Fitting a Minibinder to a Bacterial ABM Domain

How can a small helical protein grip a surface that mixes positive charges, aromatic rings and exposed backbone? That is the problem posed by this site on a bacterial ABM domain-containing protein, since polar groups that give up water need new partners in return. All structures and binding effects here are computed, and none is measured.

Target: MITEHALLPVIPGREEDFEAAFAQARHIIASMPGFLAMSLSRSIESPQTYLLLVEWESLEDHTVGFRGSPGYQQWRSTLHRFYEPFPVVEHFETVSAAPKAAS

Starting binder: LQRKYEANQRKFARLQKEVAAYGGNMPQKAKSEFNRAFDDLKGEVFEVMQAVEARIKKKPSKEDEALLAALKALMLAIVRYTAAIPGLNYS

Backbone model:
């Protein structure tokens, strides 16, 4: 399992438009082979900055599968106009995780 | 559309040469700028692919089918190249 991590610097004043565009586009990535989960979070300290986390079965599901898909073109055309500067993405392997205890 | 395909090929080659000039010491700002440049190029290639597909739908031809295959190969080459370079992986 691979975590895709991106800090997304949204053009100031475009935050609400970005969130609406993301809500429209999120099904594209969620339908991809190897997609497991995703969250988009807004920074409290820097409200124009967002954190995108996506869980993939493998690195290549993201870097080749999604990025080489027809759906990726719709994803980029919808979302990439909002970023300044353009984000740099990193990938992580999960080594420890703890869900909230049931009780 | 052939001319646009050839321009896309030249832009890809130019960007690869520019990346290679950093020799593995690419600052964060350069990574961001290359990420945008490769993203723009993928969009340009996709636009040409769509135009060729529309032309094939109207009137199939061997020349346009070969051009579409070449555009698909170019897209895959760009995707694989950027996937192989640390810091050029972007969503």

The binder's second helix lies across the target's Arg76 and the loop around Phe86, while its third helix and tail approach the target's Thr63 and Arg67. Each step mutates the binder and is compared with the best design so far, initially the starting sequence.

Problem: In helix 2, Ser32 hydrogen-bonds to the target's Phe86 backbone and Asp39 pairs with its Arg76 and His80. Val79, in helix 3, rests against target Arg67 and Gly68. What happens to binding with Ser32Tyr + Asp39Glu + Val79Ile?

Solution: Predicted binding drops sharply, and no reliable complex emerges. All three side chains grow, so crowding is plausible, but the cause cannot be singled out.

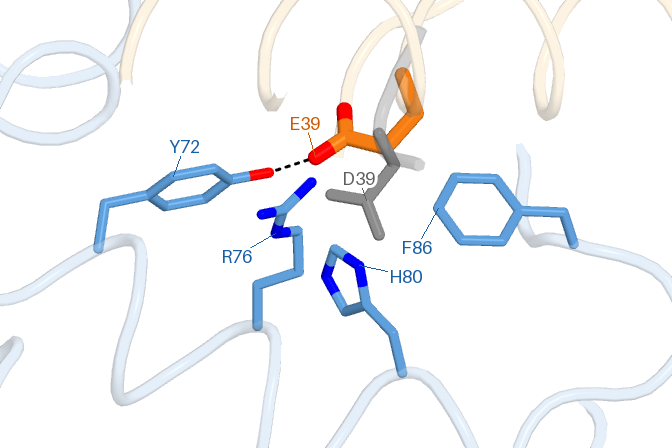
Asp39Glu beside target Tyr72, Arg76, His80 and Phe86, with the old side chain gray, the new one orange and target residues blue. In every panel, a dashed line is a polar contact in that particular model; the description keeps to bonds found in a majority of the models.

Problem: Arg36, in helix 2, forms a salt bridge with target Glu84, bonds to the Tyr83 backbone and leans on Phe86. Arg80, in helix 3, grazes target Val64. Arg36Gly + Arg80Ala: keep or toss?

Solution: Toss; predicted binding worsens, with no dependable pose. Glycine removes the side chain behind those contacts and may also loosen the helix.

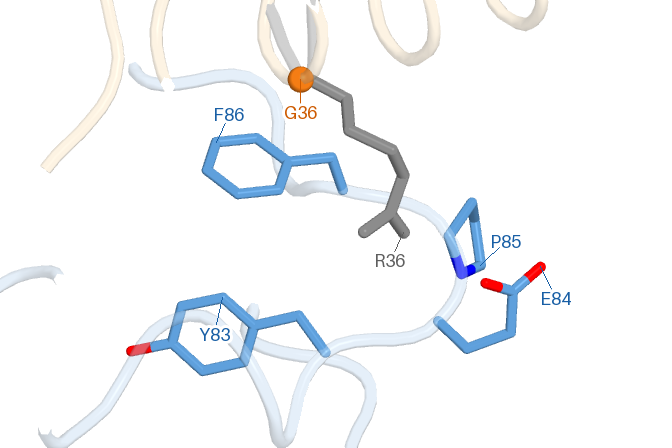
Arg36Gly near target Tyr83, Glu84 and Phe86.

Problem: Ser32 bonds to the target's Phe86 backbone, and Ala83 in helix 3 sits against target Thr63. Does Ser32Met + Ala83Phe help or hurt?

Solution: It hurts badly in the prediction, leaving the placement uncertain. Methionine lacks serine's hydroxyl, and phenylalanine may need more room than alanine leaves.

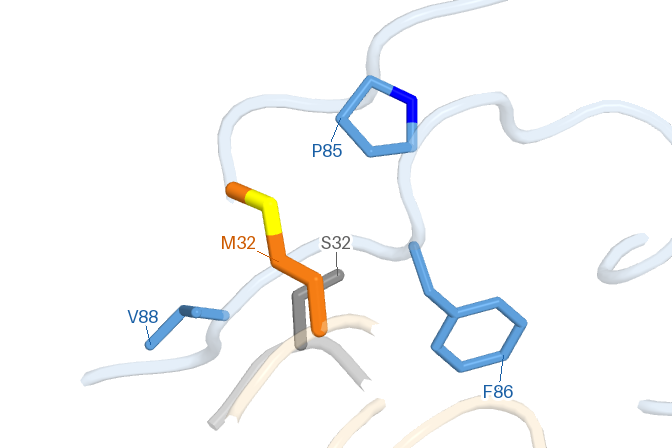
Ser32Met near target Pro85, Phe86 and Val88.

Problem: Val79 contacts target Arg67 and Gly68. Tyr90, in the tail, lies against target Phe86 and Val89, and its backbone bonds to Arg67. Should I expect Val79Trp + Tyr90Glu to boost binding?

Solution: No, expect a decline. No trustworthy pose results, but tryptophan may be too bulky, or glutamate's charge may suit those nonpolar neighbors poorly.

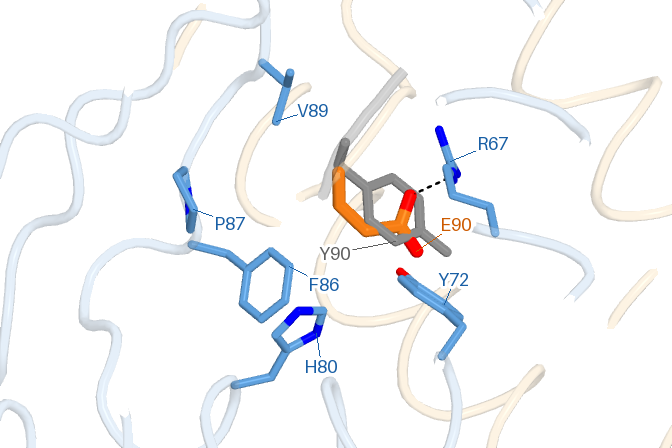
Tyr90Glu among target Arg67, Phe86 and Val89.

Problem: Asp39 pairs with target Arg76 and His80, Phe46 in helix 2 meets target Gln73, and Ala83 meets target Thr63. Suppose Asp39Asn + Phe46Tyr + Ala83Glu goes in. How does binding respond?

Solution: Modelled binding falls steeply, without a credible complex. Asparagine keeps aspartate's shape but cannot form its salt bridge, and glutamate could crowd target Thr63.

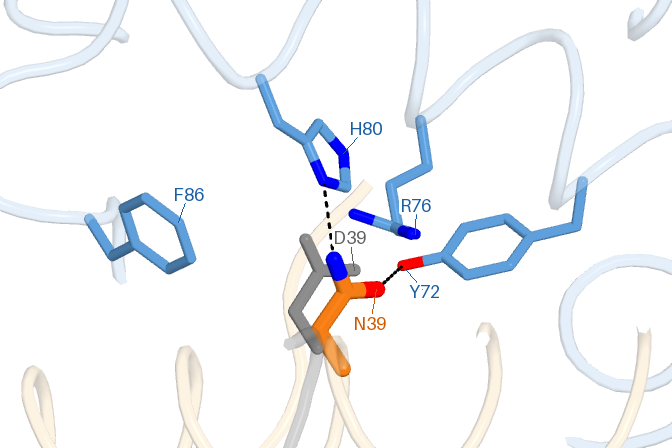
Asp39Asn beside target Arg76, His80 and Phe86.

Problem: Gln28, in helix 2, touches target Val88, and Ser32 bonds to the target's Phe86 backbone. In the tail, Asn89 contacts target Thr63, and its backbone bonds to Arg67 and Val89. Is Gln28Lys + Ser32Ala + Asn89Arg one to keep?

Solution: Toss it; predicted binding is much worse and the pose unreliable. Losing the hydroxyl at position 32 is one possible cause.

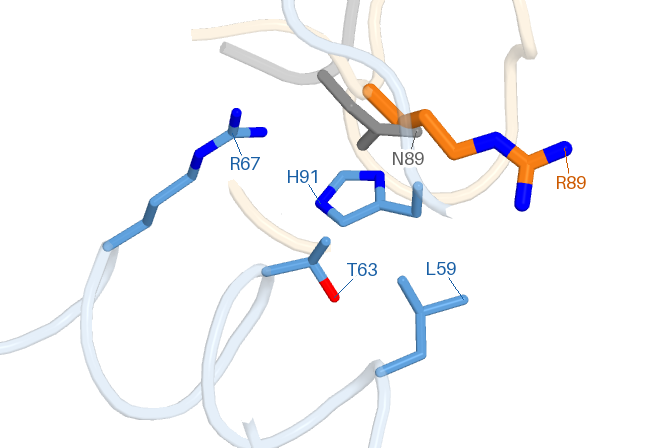
Asn89Arg near target Thr63, Arg67 and His91.

Problem: Arg36 engages target Tyr83, Glu84 and Phe86. Gly43 in helix 2 skims target Gln73 and Arg76, and Met75 in helix 3 skims Gln73. Does Arg36Val + Gly43Pro + Met75Tyr help or hurt?

Solution: It hurts greatly in the model, which finds no convincing pose. Proline lacks the backbone NH a helix needs, so helix 2 may be distorted.

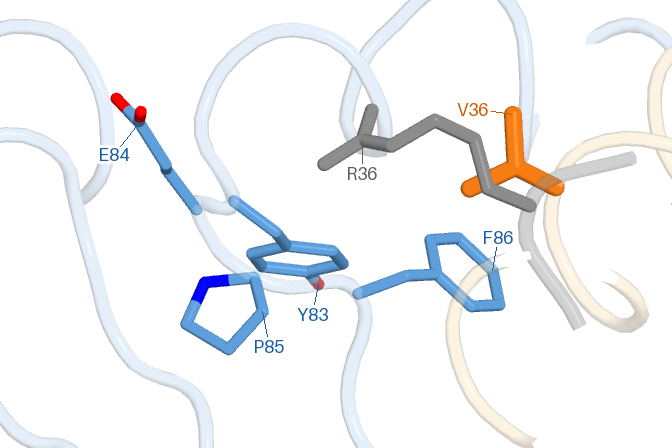
Arg36Val near target Tyr83, Glu84 and Phe86.

Problem: Ser32 bonds to the target's Phe86 backbone, while Asn89 contacts target Thr63, Arg67 and Val89. Should I expect a boost from Ser32Thr + Asn89Lys?

Solution: No, expect little change, and the starting design stays. Thr32 rests on target Phe86 without the hydrogen bond, and Lys89 only brushes Arg67 and Val89. A new salt bridge from binder Asp40 to target Arg76 may help offset the losses.

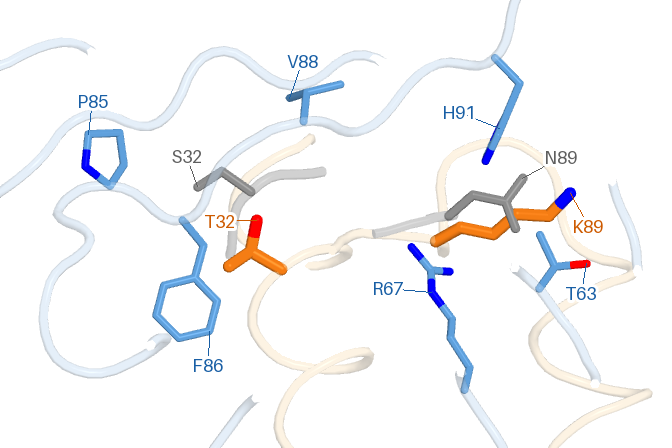
Asn89Lys + Ser32Thr with target Thr63, Arg67, Phe86 and Val88.

Problem: In helix 2, Asn35 touches target Phe86 and bonds to the Pro87 backbone, while Lys42 grazes target Arg67, Tyr72 and Gln73. Val79 contacts target Arg67 and Gly68. What does Asn35Gln + Lys42Arg + Val79Leu do to binding?

Solution: Predicted binding stays about level, so nothing carries forward. Gln35 bonds to the target's Val89 backbone instead, and Leu79 also reaches target Val64. Arg42, however, puts positive charge near target Arg67, perhaps cancelling any gain.

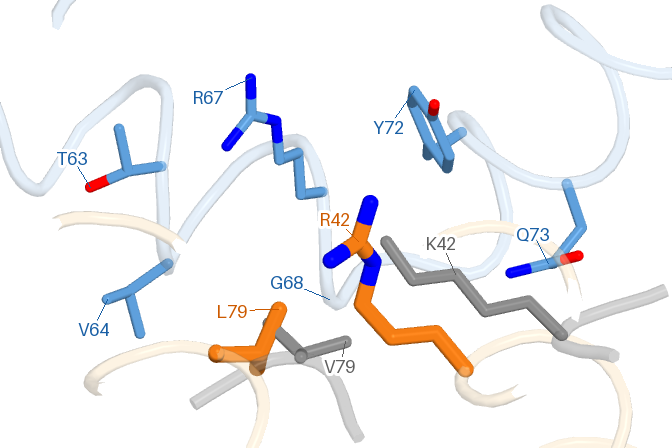
Val79Leu + Lys42Arg with target Val64, Arg67, Gly68 and Tyr72.

Problem: Ser32 bonds to the target's Phe86 backbone, Gly43 skims its Gln73 and Arg76, and Tyr90 contacts its Arg67, Phe86 and Val89. Ser32Ile + Gly43Glu + Tyr90Glu: keep or toss?

Solution: Toss; computed binding weakens and the pose is doubtful. Both designs with Glu90 decline, which hints that charge is unwelcome there, though neither tests it alone.

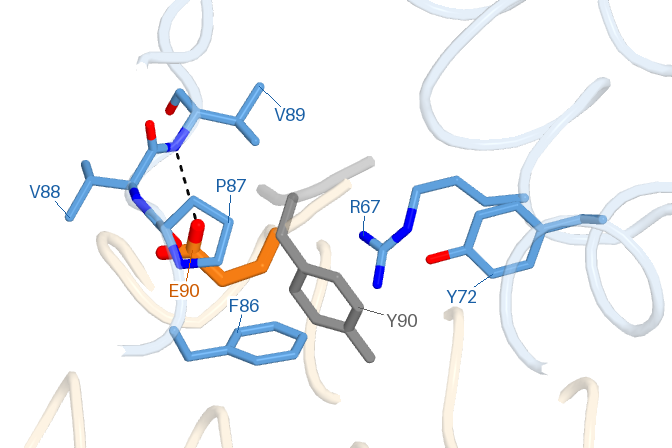
Tyr90Glu beside target Arg67, Tyr72, Phe86 and Val89.

Problem: Gln28 touches target Val88, Asp39 pairs with target Arg76 and His80, and Tyr90 lies on target Phe86 and Val89. Does Gln28Glu + Asp39Ile + Tyr90Ile help or hurt?

Solution: It is predicted to hurt severely, with no secure pose. Isoleucine at position 39 offers no polar partner to the target's arginine or histidine, a likely contributor.

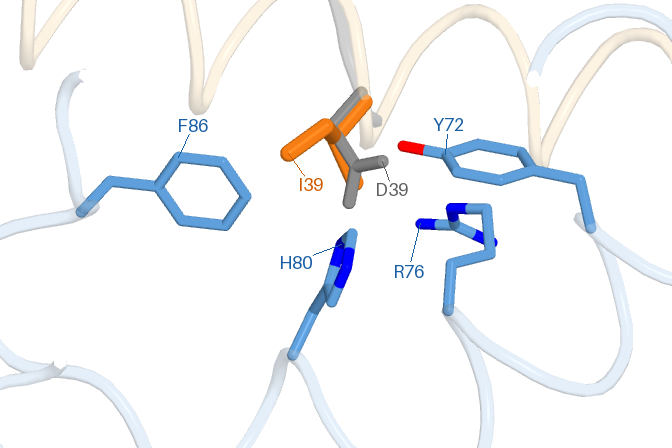
Asp39Ile, with the variant laid onto the earlier design's pose, near target Arg76, His80 and Phe86.

Problem: Asn35 contacts target Phe86 and the Pro87 backbone, and Lys42 grazes target Arg67, Tyr72 and Gln73. Is Asn35Phe + Lys42Tyr likely to boost binding?

Solution: No, a decline is expected, and the placement is unclear. Phenylalanine cannot replace asparagine's hydrogen bond, and either ring may fit awkwardly.

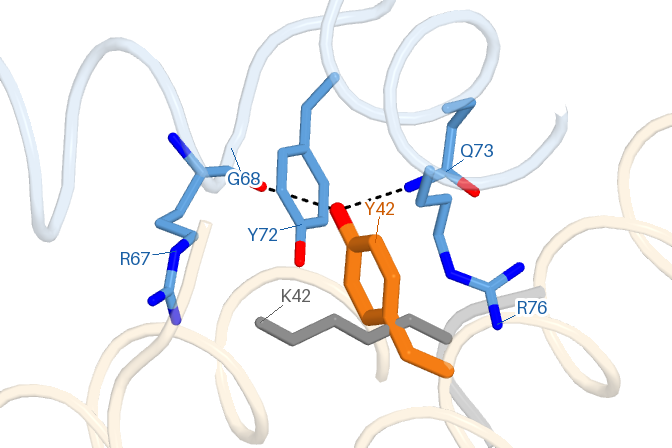
Lys42Tyr near target Arg67, Tyr72 and Gln73.

Problem: Asn35 bonds to the target's Pro87 backbone, Val79 contacts its Arg67 and Gly68, and Arg80 grazes its Val64. What happens with Asn35Met + Val79Leu + Arg80Val?

Solution: Predicted binding decreases, with no reliable complex. Leu79 is tolerated in step 9, so suspicion falls more on the lost amide at position 35 or the change at 80.

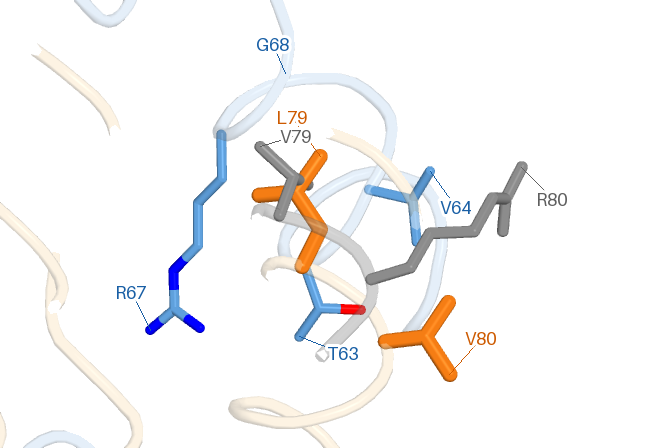
Val79Leu + Arg80Val near target Val64, Arg67 and Gly68.

Problem: Met49, in helix 2, has no lasting target contact. Asn89 touches target Thr63, and its backbone bonds to Arg67 and Val89. Met49Gln + Asn89Gln: keep or toss?

Solution: Keep; predicted binding improves greatly, making this the best design so far. Gln89 hydrogen-bonds to target Arg67, retains the backbone pairing with Val89 and lies against Val89 and His91. Binder Tyr90 shifts from target Phe86 to Tyr72. The longer amide probably reaches the target's strand better, although Gln49, still without steady contact, could contribute indirectly.

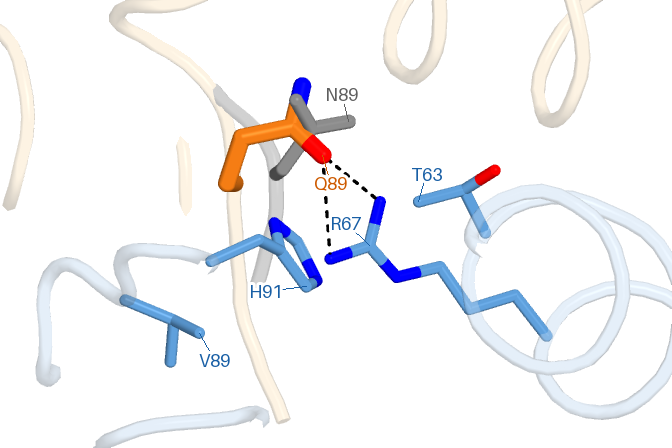
Asn89Gln with target Thr63, Arg67, Val89 and His91.

Problem: Gln89 now engages target Arg67, Val89 and His91, while the backbone of the terminal Ser91 bonds to target Tyr72. Does Gln89His + Ser91Ile help or hurt?

Solution: It hurts markedly in the prediction. His89 touches target Thr63 and His91 and bonds to Arg67 through its backbone, but the pairing with Val89 disappears. Ile91 makes only glancing contacts. The tail seems to lose its anchoring.

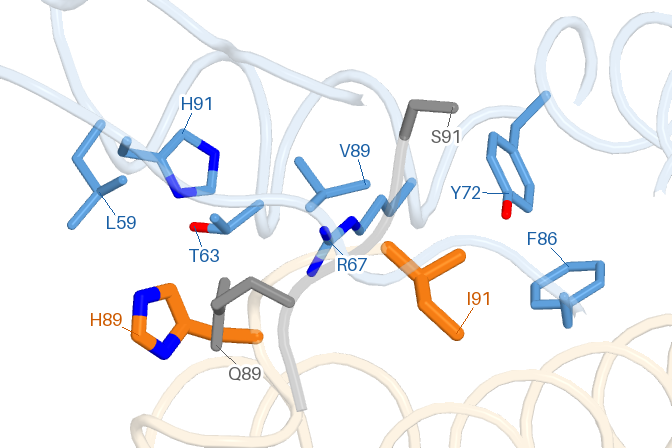
Ser91Ile + Gln89His, with the old binder laid onto the new pose, near target Thr63, Arg67, Tyr72, Val89 and His91.

Problem: Arg36 engages target Tyr83, Glu84 and Phe86, Lys42 grazes target Arg67, Tyr72 and Gln73, and Tyr90 contacts target Arg67 and Tyr72. Should I expect Arg36Gln + Lys42Glu + Tyr90Gln to boost binding?

Solution: No, expect about the same, so the step 14 design stays. Glu42 forms a salt bridge with target Arg67 and bonds to Gln73, and Gln90 bonds to the target's His62 backbone. But Gln36 keeps only target Phe86, and Gln89 loses its bonds to target Arg67 and Val89. Gains and losses apparently balance.

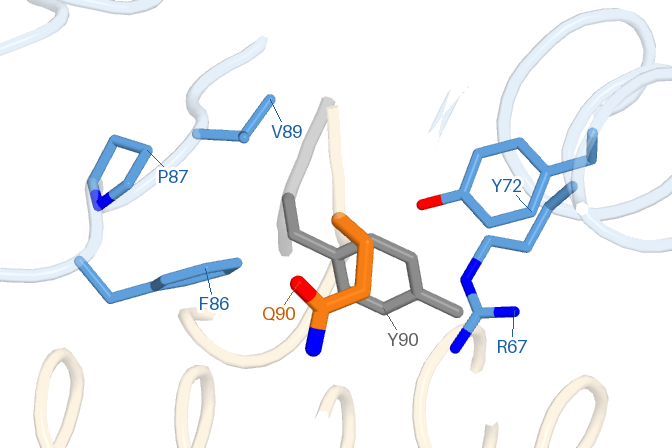
Tyr90Gln beside target Arg67, Tyr72 and Phe86.

Problem: Tyr5 and Asn8, in helix 1, have no lasting target contact, and Lys42 grazes target Arg67, Tyr72 and Gln73. What happens to binding with Tyr5Phe + Asn8Leu + Lys42Gln?

Solution: Predicted binding rises substantially, and all three mutations are kept. Gln42 bonds to the target's Arg67 backbone and rests on Tyr72. Binder Thr82 gains a bond to target Arg67, and Ser91 trades target Tyr72 for Glu4 and His62. Removing positive charge near Arg67 plausibly helps. Phe5 and Leu8 make no steady target contact but might stabilize the fold, so the credit cannot be divided.

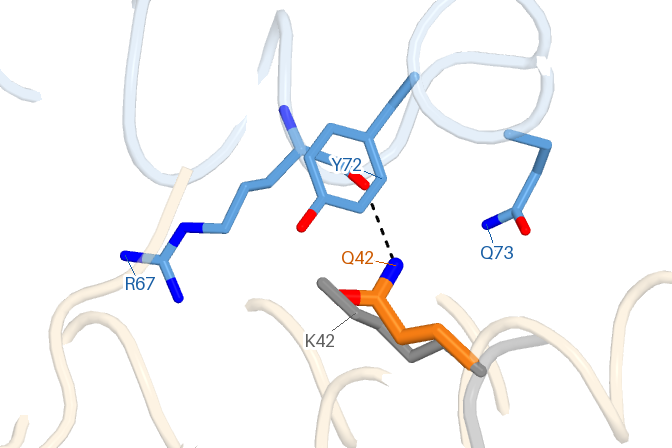
Lys42Gln with target Arg67, Tyr72 and Gln73.

The best design overall carries Tyr5Phe + Asn8Leu + Lys42Gln + Met49Gln + Asn89Gln. It is predicted to bind far better than the start, with a confidently modelled interface.

Final binder: LQRKFEALQRKFARLQKEVAAYGGNMPQKAKSEFNRAFDDLQGEVFEVQQAVEARIKKKPSKEDEALLAALKALMLAIVRYTAAIPGLQYS

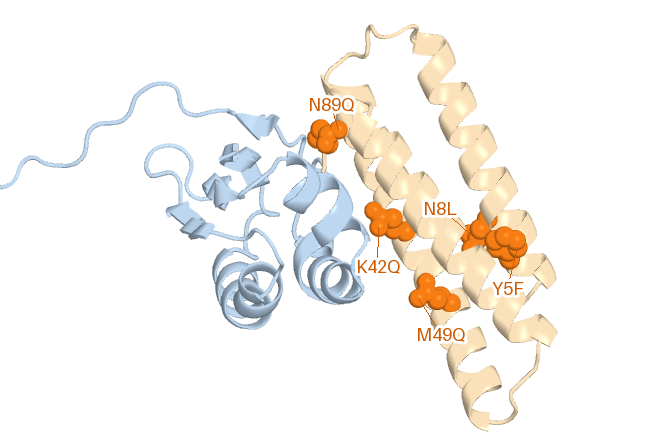
The whole final complex, with the target pale blue, the binder pale orange and side chains that differ from the start as orange spheres.

What does this target want? Mutations always come in groups here, so each preference is an inference. The predictions favor aspartate at binder position 39, facing target Arg76 and His80, since every replacement accompanies a large decline. Along the target's Phe86 loop, they favor a small hydroxyl side chain at 32, an amide at 35 and a long polar residue at 36, either arginine or glutamine.

Around target Arg67, they favor glutamine at binder positions 42 and 89, supplying hydrogen bonds without positive charge. The tail does best when paired with the target's Val89 backbone, with tyrosine at 90, where glutamine is tolerated, and serine at 91. In helix 3, valine or leucine at 79 and alanine at 83 suit the close approach to the target's helix. The predictions argue against bulky rings at 32, 79 and 83, nonpolar replacements at 35 and 39, glutamate at 90, and glycine or proline introduced into helix 2.